Fitting an antibody to the catalytic subunit of molybdopterin synthase

A phenylalanine, perched in a loop between a strand and a helix, marked the site studied on the molybdopterin synthase catalytic subunit from Acetobacteraceae. The binder was an antibody Fv with a heavy chain (HC) and a light chain (LC). All structures and outcomes here were computed, and none was checked by experiment.

Target sequence: MSRFLIADRAVDIGALRETLLKPEAGGFCTFEGWVRQTNDGRLVSAIEYEAFASLAISEGRSILDEVRERFDITATCAMHRTGYLPVGDLAVWIGVAAPHRDAAFKACRYVIDEIKRRVPIWKREHYVDGQIEWVACHHVG

Starting binder: VH: EVQLQQSGPELVKPGASVKVSCKASGYPLTGGAIYWVKQNHGESLEWIAYIFLGDGKTFYNQKFQGKATVTLDKSSSTAFMHLNSLTSEDSAVYYCAREKKLATFWGQGTLVTVSA VL: QAVVTQESALTTSPGETVTLTCRSSTGAMADLLYVNWVQEKPDHLFSGLIGVMNVRVPGVPARFSGSLTGDKAVLTITGAQTEDEAIYFCALIYNKLLVFGGGTKLTVL

The predicted pose of the binder on its target:
Amino acid sequence: MSRFLIADRAVDIGALRETLLKPEAGGFCTFEGWVRQTNDGRLVSAIEYEAFASLAISEGRSILDEVRERFDITATCAMHRTGYLPVGDLAVWIGVAAPHRDAAFKACRYVIDEIKRRVPIWKREHYVDGQIEWVACHHVG
Amino acid sequence: EVQLQQSGPELVKPGASVKVSCKASGYPLTGGAIYWVKQNHGESLEWIAYIFLGDGKTFYNQKFQGKATVTLDKSSSTAFMHLNSLTSEDSAVYYCAREKKLATFWGQGTLVTVSA
Amino acid sequence: QAVVTQESALTTSPGETVTLTCRSSTGAMADLLYVNWVQEKPDHLFSGLIGVMNVRVPGVPARFSGSLTGDKAVLTITGAQTEDEAIYFCALIYNKLLVFGGGTKLTVL
């Protein structure tokens, strides 16, 4: 039960969390990546995310399969947003349920680190003064 | 909406090279990927390569390494595929395609004919 | 290395529901994986039909739908029409490789 989602609009995180709650789990670890107010000392109003979704889902699923093989967990799910996200919006969500906390923490860390390294998602900052800096587009690929 | 316009048909001699263009209209090439596909006589499709529009990274089907080179010109919103050392086996229709908002969009195809 | 398998040909009639299937040699097309479906009409005219998460491409008629069941991706045409006569390819990415099926030629008589 591994799901990696690319979402072009806000997602009901509570619903995703409910799919991971199982009686055999004693711990749950989550990571939330939010759009920050600053980037390299400059004030950001929003980040725009774009993905090669076909590859992103394939790579994301592989990450979740790896984490189930390497760690004693019961369930995991991850989601990455695409589109225009104002400051404070949730860009990435990860949930890991496990019998014990150590596996939950380690697995959650593995998932976010591998997403940043492997999943083809790019970003472009929108700055407070209305400047859209296309040269500041960044990616994780 | 998103449209990919490819360059016209090419008739070339063995050993020559061709460069196929793929111009995106309506949207700049800012993120996601463009990929290239060969359709052989007999209808099979083979993936050649994709290029990530955000950073220009490429990834090739091993079968086409050394044969195809894909590039991107962001200023003109145009992707290119260069095929070298052409033989009759390279005669095919070549397509560019783009994934945008969970959907795929295809160019109209470019017929390449290699004739002795 | 993945091989993607489709029926080579199917025949249907206007108004009938027809299903096209797509299998991967790597085994299960888990219900969390997806395929893209592409239609080729005469003169090499390709159009996307079903994309990521079985989302219908804008402008594609509602009679087209995609699903994943067990080890198969399925394209369903509910109430086939004569203009649906075409070749249908599925495609997926496995291990960073984009792989196409051999295509299914659908005849609508």

Numbering runs sequentially along each chain, and residues without an HC or LC label belong to the target. The phenylalanine, F52, lay against HC A33, HC Y35, HC Y50 and HC F52. Beside it, HC E99 hydrogen-bonded to A53 and S54 at the start of the helix, which the LC followed toward R61. Each mutant was compared with its parent, the best design so far.

Next to the parent, the mutant with HC G32L and HC L102I was predicted to bind far worse. The CDR-H1 glycine had grazed E50, A51, F52 and W122, and the CDR-H3 leucine had grazed A53. No reliable pose emerged. Leucine may have been too bulky for the glycine's place, but neither substitution was tested alone.

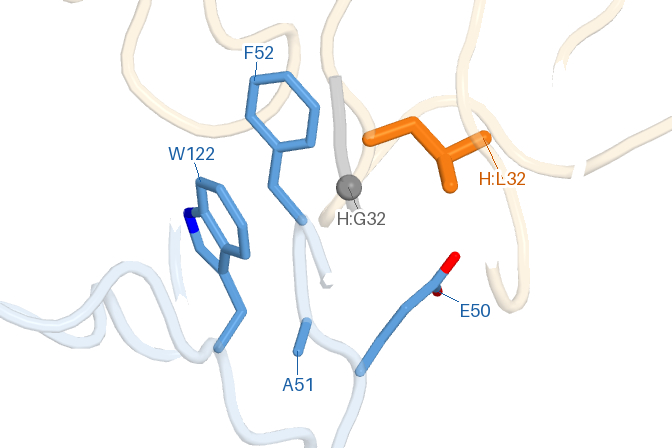
HC G32L near E50, A51, F52 and W122, with the old side chain gray, the new one orange and target residues blue. Only one of the repeated predictions is pictured each time, with dashes for its possible hydrogen bonds; some don't hold up in repeat predictions, and the text doesn't count them.

Predicted binding after LC Y34W and LC I93V was greatly reduced. The CDR-L1 tyrosine had rested on S54 and I57, while the CDR-L3 isoleucine had met F52, S54, L55 and S58. Enlarging one and shortening the other perhaps spoiled the fit along the helix, leaving the pose uncertain.

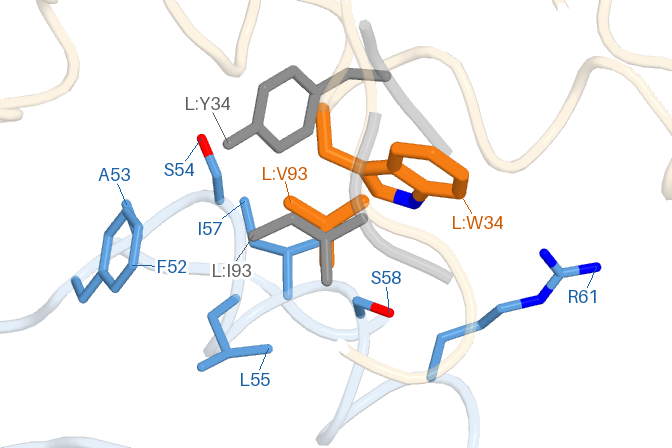
LC Y34W and LC I93V with F52, S54, L55, I57 and S58.

The next mutant carried LC Y34H and LC N36R. Its computed affinity fell far below the parent's, and it could not be placed with confidence. LC N36 had hydrogen-bonded to S54, a close contact that a long, charged arginine probably could not reproduce, although the histidine may also have contributed.

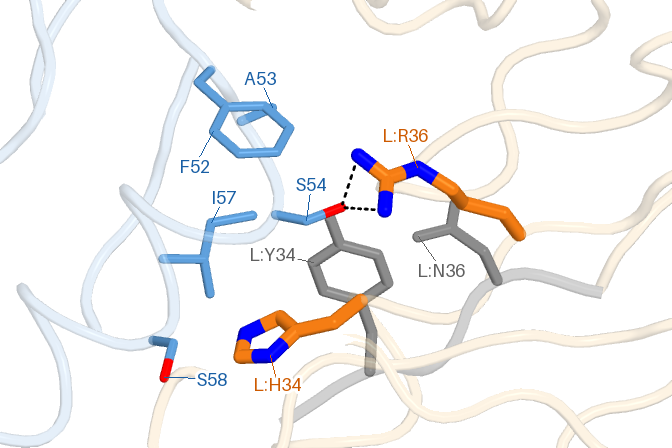
LC Y34H and LC N36R near S54, I57 and S58.

With HC F52Y and HC G54K in CDR-H2, the binder was predicted to roughly match the parent. The tyrosine kept L55 and W122 but exchanged F52 for P120. The lysine lay against W122 and W134 and hydrogen-bonded to the W134 backbone. Lost LC contacts with L55 and S58 may have offset these gains, and the parent was retained.

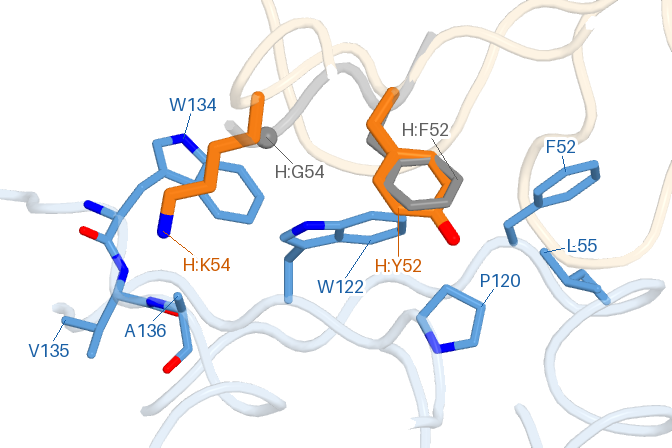
HC F52Y and HC G54K with F52, L55, P120, W122 and W134.

What HC D55T and HC E99Y did was sharply reduce predicted binding. The aspartate had only brushed W122 and H139, but the glutamate had bonded to the backbone of A53 and S54 and to the S54 side chain. The first turn of a helix exposes amide groups that suit a carboxylate, so losing the glutamate was the likelier reason that no clear pose remained.

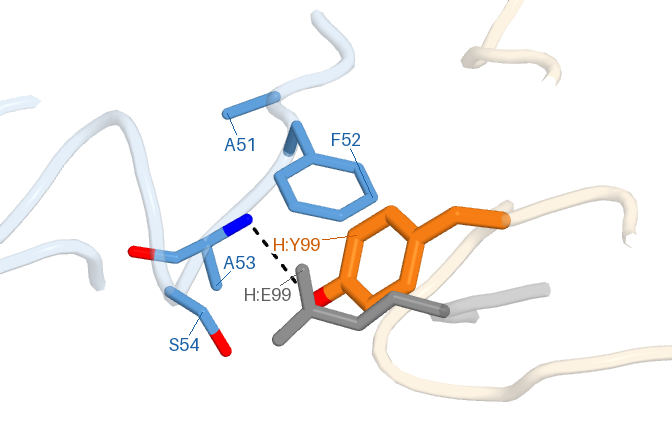
HC E99Y beside F52, A53 and S54.

The effect of HC E99W and LC Y94S was to lower modelled affinity. LC Y94 had scarcely reached S58, so suspicion again fell on the glutamate's replacement, since tryptophan cannot accept the same hydrogen bonds. The mutant's placement was uncertain.

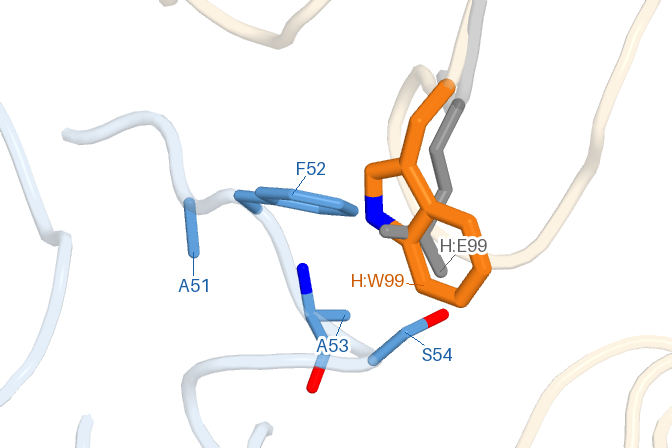
HC E99W near F52, A53 and S54, with the mutant laid onto the parent's pose.

Compared with the parent, the mutant with LC L32Y and LC I93Y was expected to bind much more weakly. The leucine had touched R61, and the isoleucine had sat close enough to bond to S58 through its backbone. Aromatic rings may have crowded the helix, though there was no dependable pose to confirm this.

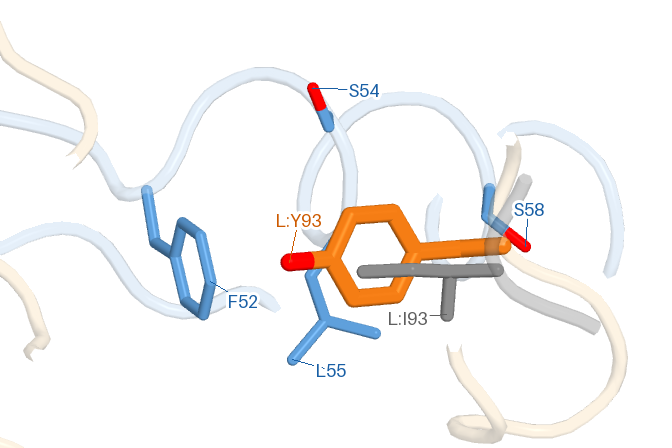
LC I93Y with F52, S54, L55 and S58.

Computed binding after HC G32S and HC G54P was improved. Both glycines had made only glancing contact. Now the serine hydrogen-bonded to the A51 backbone and the proline ring rested on W122, although HC Y50 left L55 and LC I93 left F52. Compact side chains apparently fitted these spaces, and the pair was carried forward in the new parent.

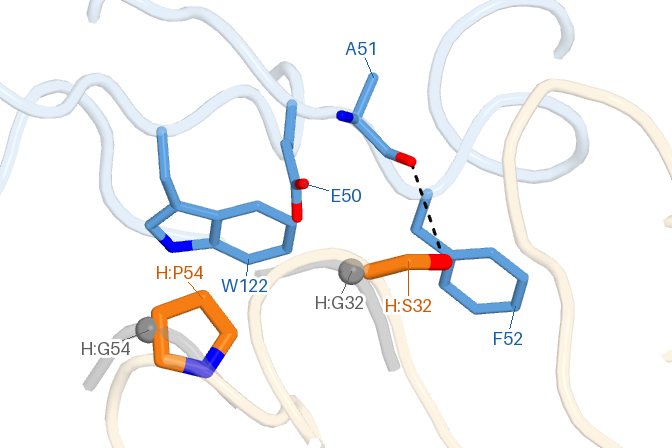
HC G32S and HC G54P with E50, A51, F52 and W122.

Then came HC G31I and HC K57R. Predicted affinity dropped steeply relative to the parent, with no trustworthy pose. The glycine had skirted E50 and W134, and the CDR-H2 lysine had hydrogen-bonded to H139. A branched side chain may have obstructed the approach of CDR-H1, but the arginine's share could not be separated.

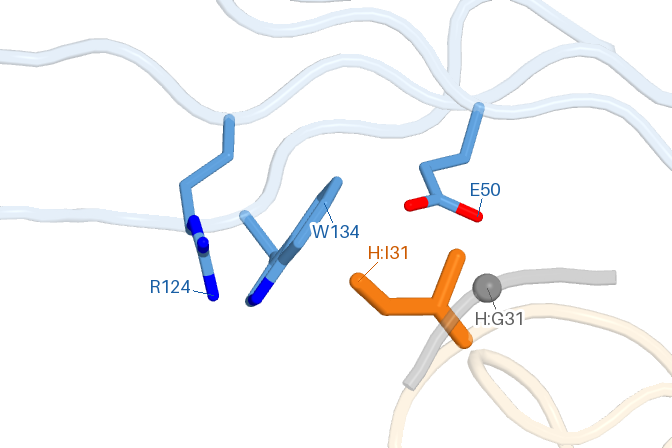
HC G31I near E50, R124 and W134.

With LC Y34R and LC Y94G in place, the binder underperformed the parent in the prediction. Arginine replaced packing against S54, I57 and S58 with hydrogen bonds to S58 and S62, while the glycine just reached S58. The binder shifted, gaining HC contacts but losing LC packing on I6, S58 and E59. The new bonds seemingly did not repay that rearrangement.

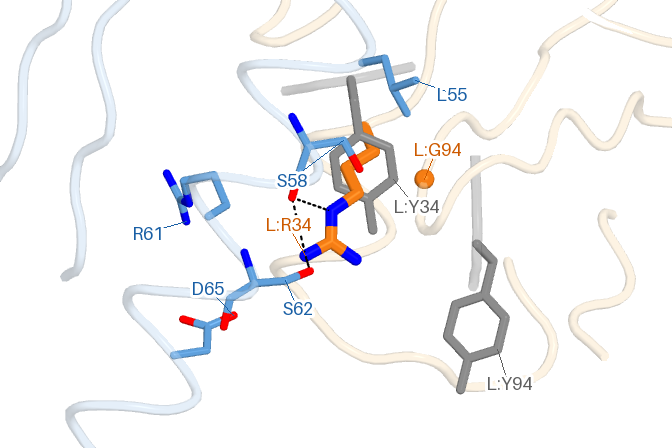
LC Y34R and LC Y94G near S58, R61 and S62, with the parent laid onto the new pose.

What HC D55S and LC L33Y did was weaken expected binding. The serine gave up a faint contact with W122, and the tyrosine merely skimmed I57, where leucine had skimmed L5 too. HC L53 gained a backbone hydrogen bond to W122, but packing was lost between HC P54 and W122, LC Y34 and S54, and LC M53 and I6, which may have mattered more.

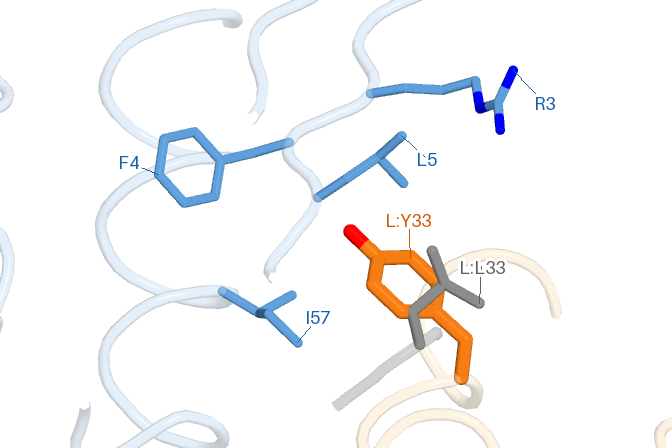
LC L33Y near R3, F4, L5 and I57.

The effect of HC E99M and HC L102I was a large fall in computed affinity. The leucine had leaned on I6 in this parent, and the mutant had no convincing pose. Methionine approaches glutamate in size but lacks its carboxylate, suggesting that filling the space beside A53 and S54 was not enough. The isoleucine could also have been responsible.

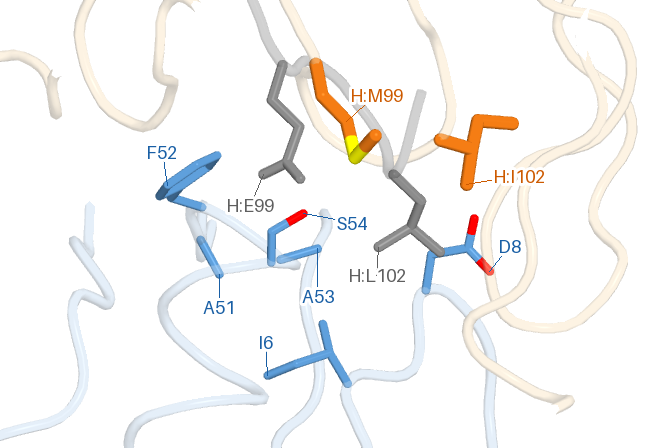
HC E99M and HC L102I with I6, F52, A53 and S54.

Beside the parent, the mutant with LC A30H and LC D31Y was predicted to bind worse. Both original CDR-L1 residues had grazed R61, and the aspartate also R3. The histidine found no steady partner, the tyrosine only brushed R61, and LC contacts with S54 and I6 were lost. Removing a negative charge near these arginines was plausibly unfavorable.

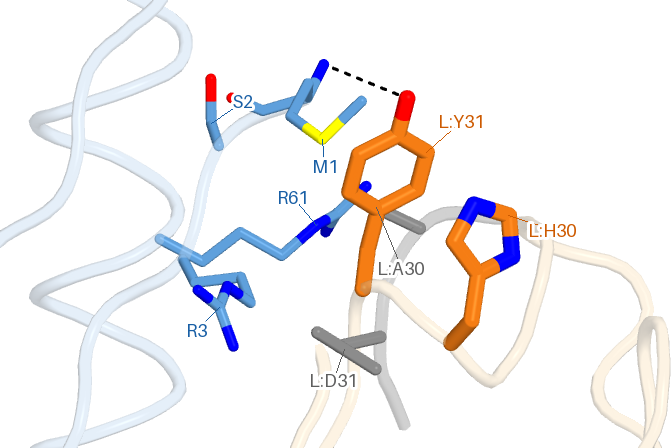
LC A30H and LC D31Y near R3 and R61.

Modelled binding after HC F52W and LC I93Y was severely reduced. HC F52 had nestled among F52, L55, W122 and V140, where tryptophan might not have fitted. However, the pose was unresolved, and LC I93Y had already accompanied a large loss, so the tryptophan could not be singled out.

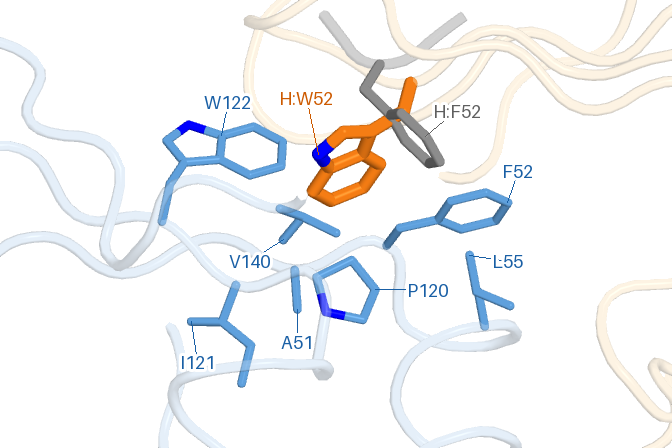
HC F52W with F52, L55, W122 and V140.

Another mutant combined HC L102F with LC Y34A. Its predicted affinity rose above the parent's. The phenylalanine kept the leucine's contact with I6 and extended to D8 and A53. The alanine still touched S54 and I57 but no longer S58, and LC M53 lost I6. Broader CDR-H3 packing, less bulk against the helix, or both may have helped, and this mutant became the parent.

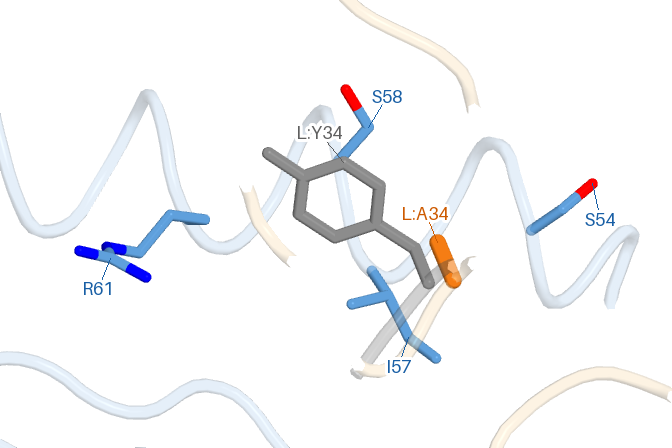
LC Y34A with S54, I57, S58 and R61.

With HC K100Y and LC A30E in place, the binder was predicted to outbind the parent. The CDR-H3 lysine's salt bridge to E50 disappeared, and the tyrosine made no lasting contact. The glutamate, however, lay along R61 and formed a salt bridge where alanine had hardly reached. That charge pairing offered the more visible explanation, though it was not isolated. Both substitutions were kept.

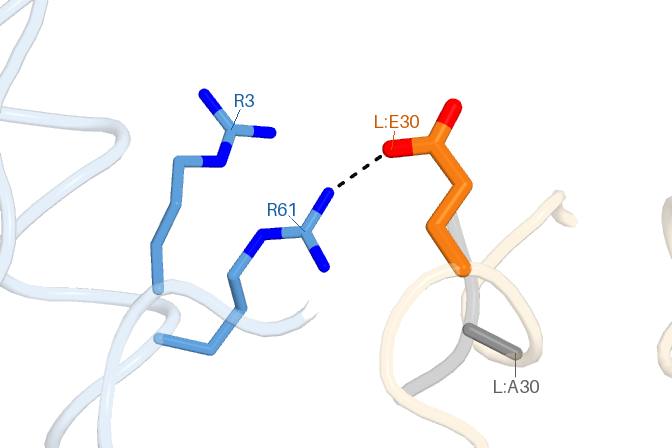
LC A30E near R3 and R61.

What HC Y50R and HC E99V did was cut predicted binding drastically. The CDR-H2 tyrosine had pressed against F52, and valine could not supply the glutamate's hydrogen bonds to A53 and S54. Disturbing both central contacts probably explained the lack of a credible pose.

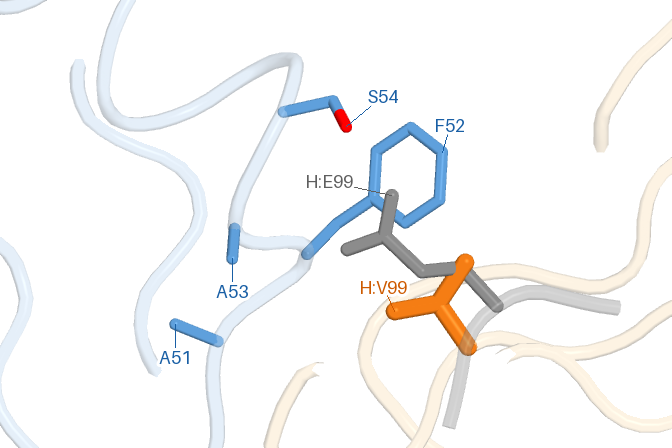
HC E99V beside F52, A53 and S54.

The best design therefore carried HC G32S, HC G54P, HC K100Y, HC L102F, LC A30E and LC Y34A. It was predicted to bind far better than the starting binder, with moderate confidence in its interface.

Final binder: VH: EVQLQQSGPELVKPGASVKVSCKASGYPLTGSAIYWVKQNHGESLEWIAYIFLPDGKTFYNQKFQGKATVTLDKSSSTAFMHLNSLTSEDSAVYYCAREYKFATFWGQGTLVTVSA VL: QAVVTQESALTTSPGETVTLTCRSSTGAMEDLLAVNWVQEKPDHLFSGLIGVMNVRVPGVPARFSGSLTGDKAVLTITGAQTEDEAIYFCALIYNKLLVFGGGTKLTVL

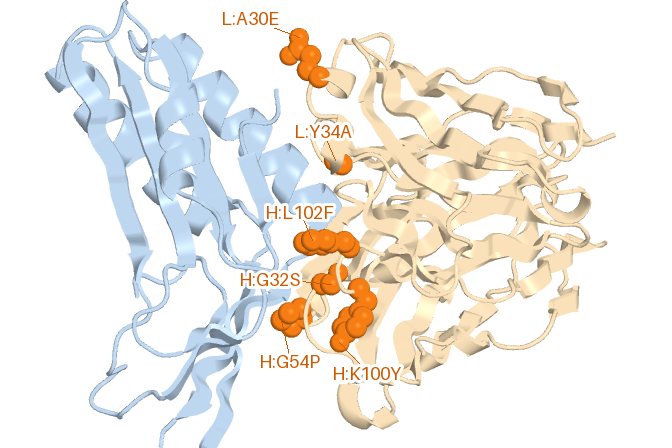
The final complex, with the target pale blue, the binder pale orange and the substituted side chains as orange spheres.

For this target, the predictions favored a carboxylate at HC E99 facing A53 and S54, aromatic rings at HC Y50 and HC F52 around the target's F52, and an aliphatic side chain at LC I93 along the helix. Around that core they favored small residues at HC G31 and HC S32, compact HC P54 on W122, aromatic HC F102 against I6, D8 and A53, small LC A34 by I57, and acidic LC E30 and LC D31 beside R61. They disfavored mutants that removed the HC E99 carboxylate, replaced LC I93, or put bulky side chains at HC positions 31 and 32 or LC position 36. Because the substitutions came in pairs, each single-position preference remained an inference.